Target, a DUF5808 domain-containing protein from an Acidimicrobiia bacterium: MRTTARTDKKSRSGNWKPLKILALGLVIAAVIKELRLPQEERTWHGALGGFVPYDFRMPTMDKVKHTFWDPEGSIIVDRVFGVGWTINLGAVVAKVRSLAG

Starting design, a 71-residue minibinder: NEEEEERLMDEIIRIIVRAFASILDRAPKSGPDARIVRAAILIALSELRELASDDDESLHELIDEVERRAA

Co-folded model of the target and the binder:
């Protein structure tokens, strides 16, 4: 029995580790940025370098729903919690409906 | 050298876990800011545990220790 299966592609799904590690490094950077601010100025949301958004505030169900289902919003939106961006499925569905007629 | 890449990733994970431990030591100990820092660390540790090799016992012990301190 030979291991000729193309499991290499599935093994390479673990190649997302460097991206996840980078994201965790950005979490460290964002936490440090906020801790360097005076306590009165800490909001626990903002952007790293004015570009990569972060938000560590407690998410509410309404924010989660609105982030993932806003048909009139952008397809790419800030993550509800953490660093970076996510997909607004409501906007994707709206786009797909408009293309389908 | 996939085994060597896994060991390298475990070493990087170890550095990150130590960085979170350092943040935890220096952050506010109580109040809303403390809760945010601990929550962020606990979520990050959950991700790091999934990324860590099962056979690196010292790394999992370190993750568990920092998790206990953040809880």
């Amino acid at each position: 029995m030979r291991t000729t299966a193309r499991t290499d592609k599935k093994s390479r799904s673990g190649n997302w580790k460097p991206l996840k590690i980078l994201a965790l490094g950005l979490v460290i950077a964002a936490v440090i940025k906020e801790l360097r601010l005076p306590q009165e100025e800490r909001t626990w949301h903002g952007a790293l370098g004015g570009f990569v958004p972060y938000d560590f505030r407690m998410p509410t169900m309404d924010k989660v729903k609105h982030t993932f289902w806003d048909p009139e919003g952008s397809i790419i939106v800030d993550r509800v919690f953490g660093v970076g961006w996510t997909i607004n499925l409501g906007a994707v569905v709206a786009k797909v409906r408009s293309l389908a007629g | 050298n996939e085994e060597e890449e896994e060991r390298l990733m475990d070493e990087i994970i170890r550095i990150i876990v130590r960085a979170f431990a350092s943040i935890l030591d220096r952050a506010p100990k109580s109040g809303p800011d403390a809760r945010i820092v601990r929550a962020a660390i606990l979520i990050a540790l959950s991700e790091l545990r999934e990324l860590a090799s099962d056979d690196d016992e010292s790394l999992h012990e370190l993750i568990d220790e920092v998790e206990r301190r953040a809880a």

The site was a largely hydrophobic helical face of the target, running from Lys17 to Leu35, together with loop residues including Arg42, Trp44 and Phe81. The binder's first helix lay against target Pro18, Ile21, Val27, Ile28 and Ile32, while its second stretched from target Arg42 and Trp44 to Lys17 and Lys20. All structures, and every effect on binding, were computed rather than measured. Each variant was made from the best design so far, called the template, and compared with it; edits were carried forward only where stated.

Ile36Ala/Glu47Thr was predicted to be strongly deleterious. Binder Ile36 had rested against target Trp44, and Glu47 had grazed target Lys20 and Leu24. The variant could not be placed reliably on the target. Lost cover for the tryptophan is a plausible cause, though the edits were not separated.

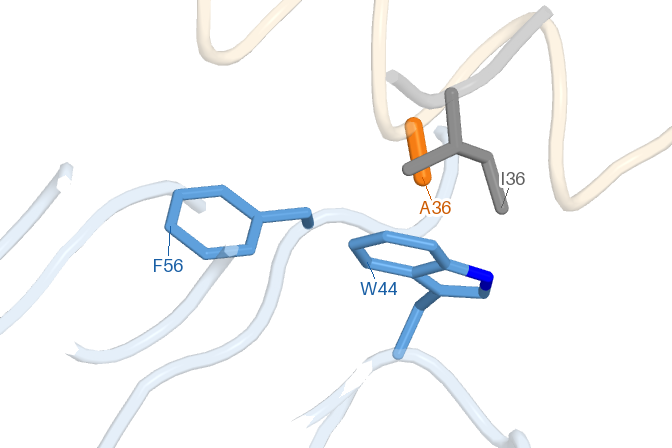
Ile36Ala beside target Trp44 and Phe56, with the old side chain gray, the new one orange and target residues blue. Here and below, any dashes link polar atoms that lie close in one sampled model; the text follows the consensus of the predictions, so the two can differ.

With Ile16Leu/Ala39Met, predicted affinity increased greatly, and this variant became the template. Binder Ile16 had touched target Ile21 and Ile28, whereas leucine kept only Ile28. However, binder Ile13, Ala19 and Glu47 now packed against target Ile21, Ile28 and Leu24, respectively. Position 39 made no lasting contact before or after, so leucine may have helped by letting the helices seat better.

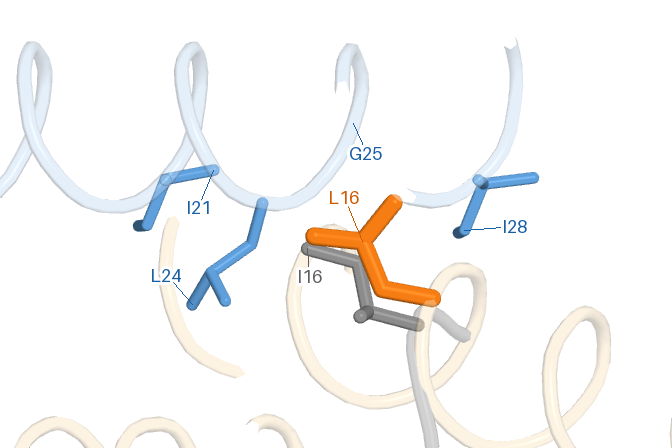
Ile16Leu among target Ile21, Leu24, Gly25 and Ile28.

Asn1Ser/Phe20Leu was predicted to impair binding severely. Binder Phe20 had spanned target Val27 and Ile28; leucine reached only Ile28, which also lost its contact with binder Ala19. Position 1 stayed off the interface. Thinner hydrophobic packing may have been costly in this template.

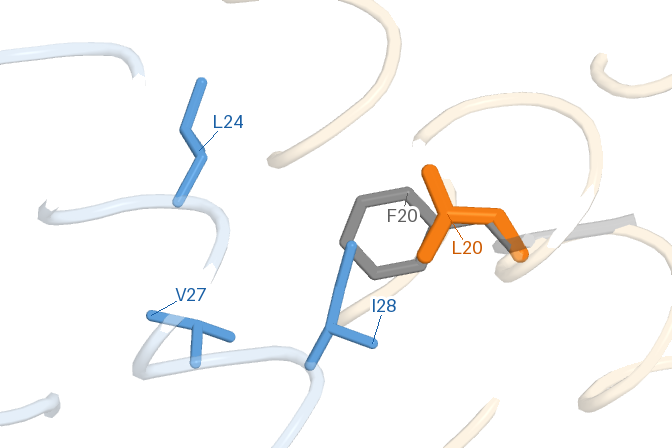
Phe20Leu near target Leu24, Val27 and Ile28.

The modelled interface deteriorated sharply with Pro28Val/Ile36Gln. The binder's loop proline had touched target Leu35, and valine did not. Glutamine, a polar replacement for the isoleucine on target Trp44, merely brushed Trp44, Phe56 and Phe81. The binder shifted, and new contacts with target Gln39, Met58 and Phe81 evidently did not compensate.

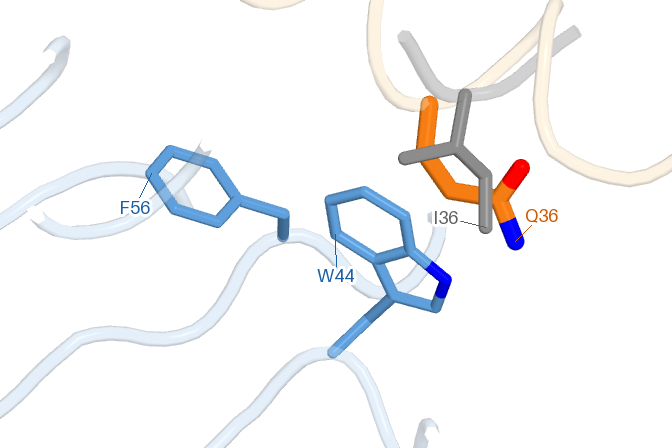
Ile36Gln with target Trp44 and Phe56.

Ala19Glu/Asp33Asn brought a large decrease in predicted affinity, leaving no dependable binding geometry. Binder Asp33 had formed a salt bridge with target Arg42, besides hydrogen bonding to and packing against Trp44. Asparagine lacks the charge for that bridge, while glutamate put a charge where binder Ala19 had met hydrophobic target Ile28. Either could explain the loss.

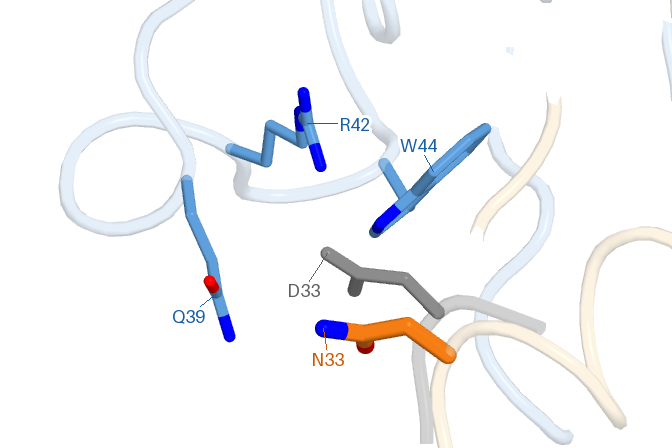
Asp33Asn, laid onto the template's pose, near target Gln39, Arg42 and Trp44.

Phe20Tyr/Leu48His was predicted to be highly deleterious. Tyrosine kept the contacts with target Val27 and Ile28, and added packing on Leu24 and a hydrogen bond to its backbone. Histidine kept target Leu24 and added Lys20. The contacts do not explain the decline, although burying polar groups on a hydrophobic face might.

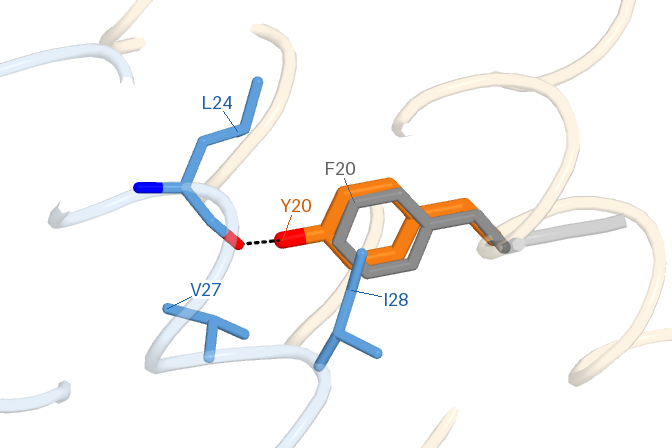
Phe20Tyr beside target Leu24, Val27 and Ile28.

For Leu16Phe/Phe20Val, predicted affinity fell steeply, and the binder's position became uncertain. Both original side chains had leaned on target Ile28, with Phe20 also reaching Val27. Moving the bulk one turn along the helix probably spoiled the fit.

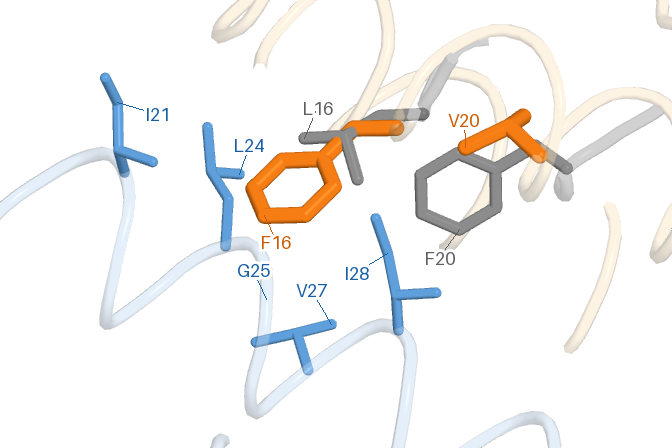
Leu16Phe/Phe20Val facing target Ile21, Leu24, Val27 and Ile28.

Leu51Arg/Ser53Asp was predicted to impair binding greatly, and no reliable complex emerged. Binder Leu51 had packed against target Lys17 and Lys20, with a backbone hydrogen bond to Lys17; Ser53 had no stable partner. Arginine may have been repelled by the two lysines.

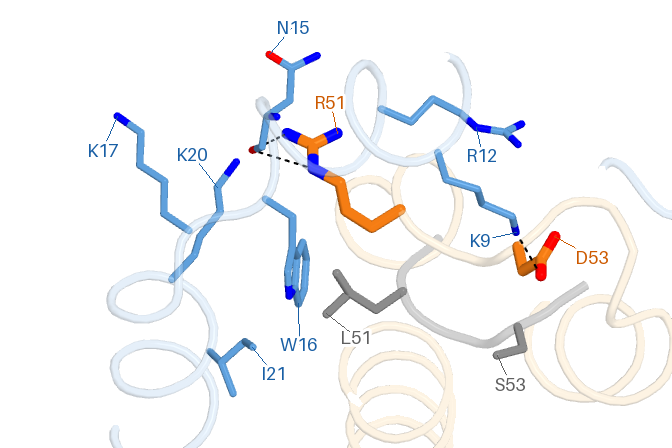
Leu51Arg/Ser53Asp near target Arg12, Trp16, Lys17 and Lys20.

Ile12Leu/Val37Ala made the modelled interface much worse. Either residue at binder position 12 only skimmed target Ile21. Binder Val37 had packed against target Leu35 and Trp44, but alanine scarcely reached Trp44, and binder Phe20 lost target Val27. Loosening both helices together may have been the problem.

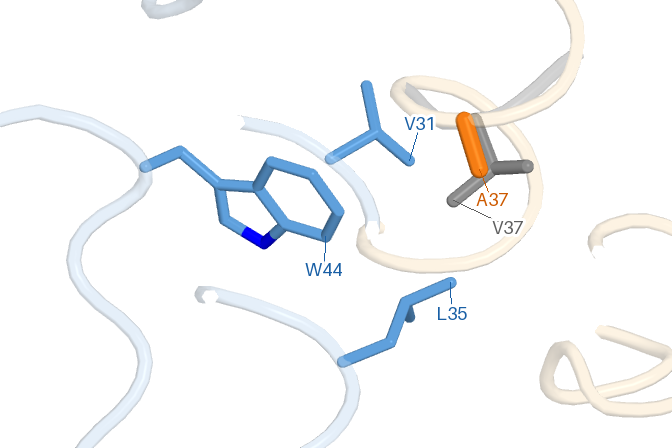
Val37Ala with target Val31, Leu35 and Trp44.

Predicted affinity decreased markedly with Asp33Gln/Leu48Ile, and the complex could not be modelled with confidence. Glutamine removed the charge paired with target Arg42, and isoleucine reshaped the side chain that had met target Leu24. As with asparagine, the missing salt bridge is a likely contributor.

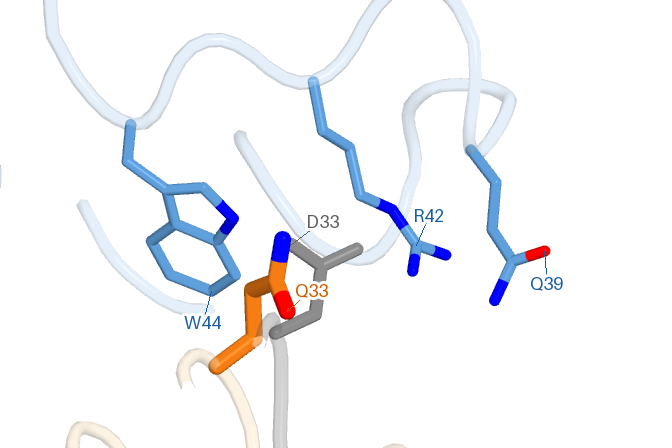
Asp33Gln beside target Gln39, Arg42 and Trp44.

Ala40Ile/Glu47Met was predicted to improve binding, and both edits entered the template. Binder Ala40 had made no consistent contact, whereas isoleucine reached target Val31, Trp44 and Phe56, apparently filling a hydrophobic gap. Methionine kept glutamate's contact with target Leu24 without bringing a charge to it. Binder Met39 also gained target Phe81.

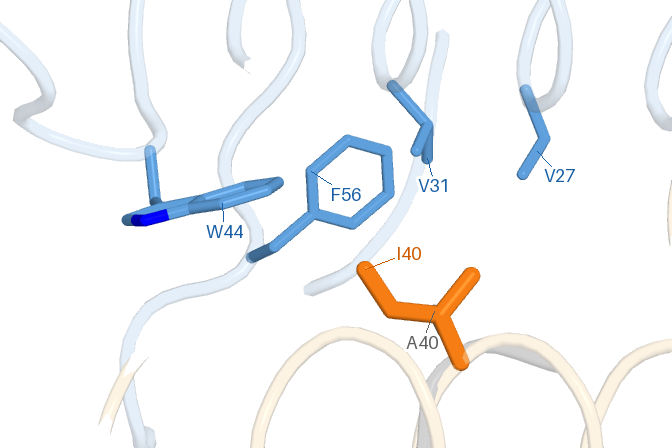
Ala40Ile among target Val27, Val31, Trp44 and Phe56.

Met9Gln/Asp33Lys was predicted to be very deleterious and gave no trustworthy placement. Binder Met9 had lain across target Lys17, Pro18 and Ile21, and glutamine is more polar. Lysine reversed the charge facing target Arg42, presumably turning attraction into repulsion.

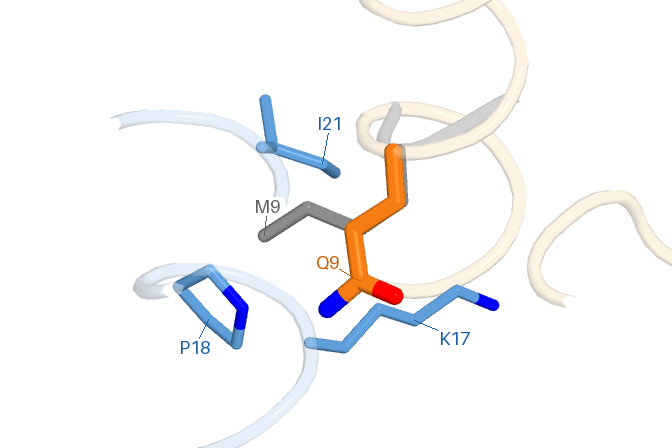
Met9Gln, laid onto the template's pose, near target Lys17, Pro18 and Ile21.

The modelled interface improved with Asn1Ser/Ile36Arg, which became the template. Arginine preserved isoleucine's packing on target Trp44 and added a hydrogen bond to the backbone of target Phe56, although binder Ile40 lost Trp44. Position 1 still had no partner, making arginine the likelier cause. Its long stem can cover a ring while its tip donates hydrogen bonds, a reach that alanine and glutamine may have lacked.

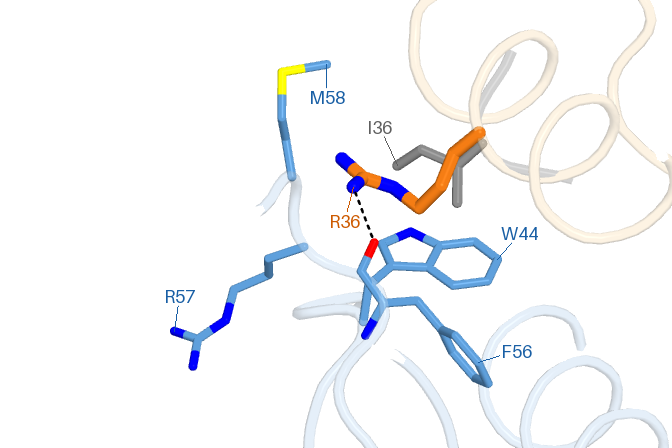
Ile36Arg with target Trp44, Phe56, Arg57 and Met58.

Asp33Leu/Ile43Met lowered predicted affinity substantially. Leucine packed against target Leu35, Arg42 and Trp44 but made neither of aspartate's polar bonds, while methionine retained target Phe81. Binder Val37 lost both its partners, and binder Ile23 lost target Ile28. Packing alone seemed a poor substitute for the salt bridge and hydrogen bond.

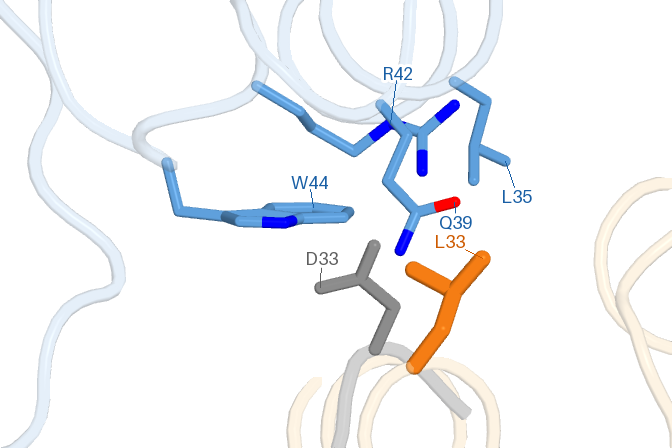
Asp33Leu near target Leu35, Gln39, Arg42 and Trp44.

Leu16Ile/Ile40Ala, restoring two starting residues, was predicted to impair binding heavily. Binder position 16 switched from target Ile28 to Ile21, and alanine kept target Phe56 but lost Val31. Binder Met9, Ile13 and Ala19 also lost packing. This supports the idea that Leu16 seated the first helix, without separating its effect from that of Ile40.

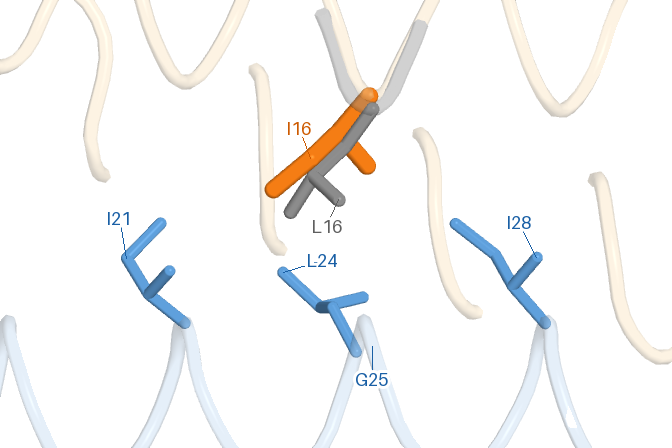
Leu16Ile beside target Ile21, Leu24, Gly25 and Ile28.

Val37Ala/Met39Phe was predicted to be neutral, so the template stayed. Alanine gave up target Leu35 and Trp44, while phenylalanine kept target Phe81 and added Met58, and binder Ile40 regained Trp44. These gains may have offset a loss that went uncompensated in the earlier Val37Ala variant.

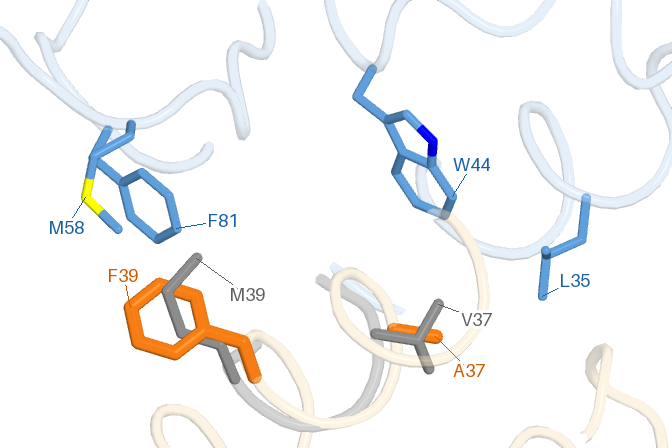
Val37Ala/Met39Phe with target Leu35, Trp44, Met58 and Phe81.

Met9His/Phe20Leu left predicted affinity about the same and was not adopted. Histidine retained methionine's contacts with target Lys17, Pro18 and Ile21. Leucine again kept target Ile28 and lost Val27, this time without an overall penalty. The contacts do not show why; the different template or the accompanying edit could be responsible.

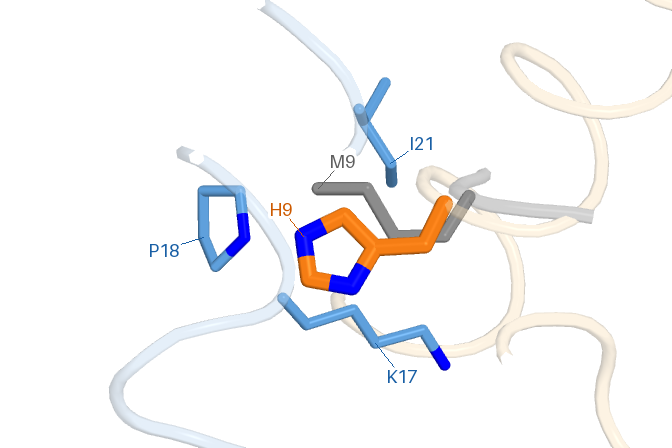
Met9His facing target Lys17, Pro18 and Ile21.

The best design carried Asn1Ser/Ile16Leu/Ile36Arg/Ala39Met/Ala40Ile/Glu47Met. Its interface was modelled with confidence, and it was predicted to bind far better than the starting design.

Final design: SEEEEERLMDEIIRILVRAFASILDRAPKSGPDARRVRMIILIALSMLRELASDDDESLHELIDEVERRAA

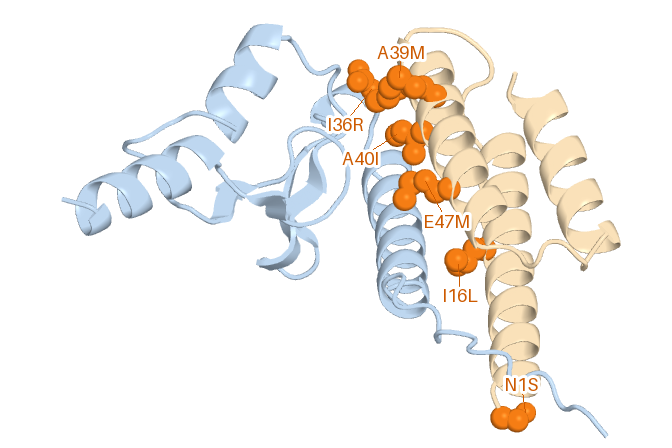
The final complex, with the target pale blue, the binder pale orange and side chains that differ from the start as orange spheres.

Overall, the predictions favor a hydrophobic binding face with well-placed polar bonds at the target's loops, though paired edits make each position's role an inference. On the binder's first helix, they favor Leu16, Ala19, Phe20 and Ile23 around target Ile28, with Met9 and Ile13 on target Ile21. On the second, they favor Ile40 against target Val31 and Phe56, Met47 and Leu48 on target Leu24, Met39 and Ile43 on target Phe81, and Leu51 along target Lys17 and Lys20. The preferred polar residues are binder Asp33, paired with target Arg42 and Trp44, and binder Arg36, covering Trp44 while bonding to the Phe56 backbone.

Every variant that replaced binder Asp33 was predicted to bind far worse. The predictions also argue against alanine or glutamine at position 36, charges at 19 or 51, and polar groups at 20 and 48 together. Trimming binder Phe20 to leucine or Val37 to alanine was tolerated in one setting each, so the larger side chains appear safer.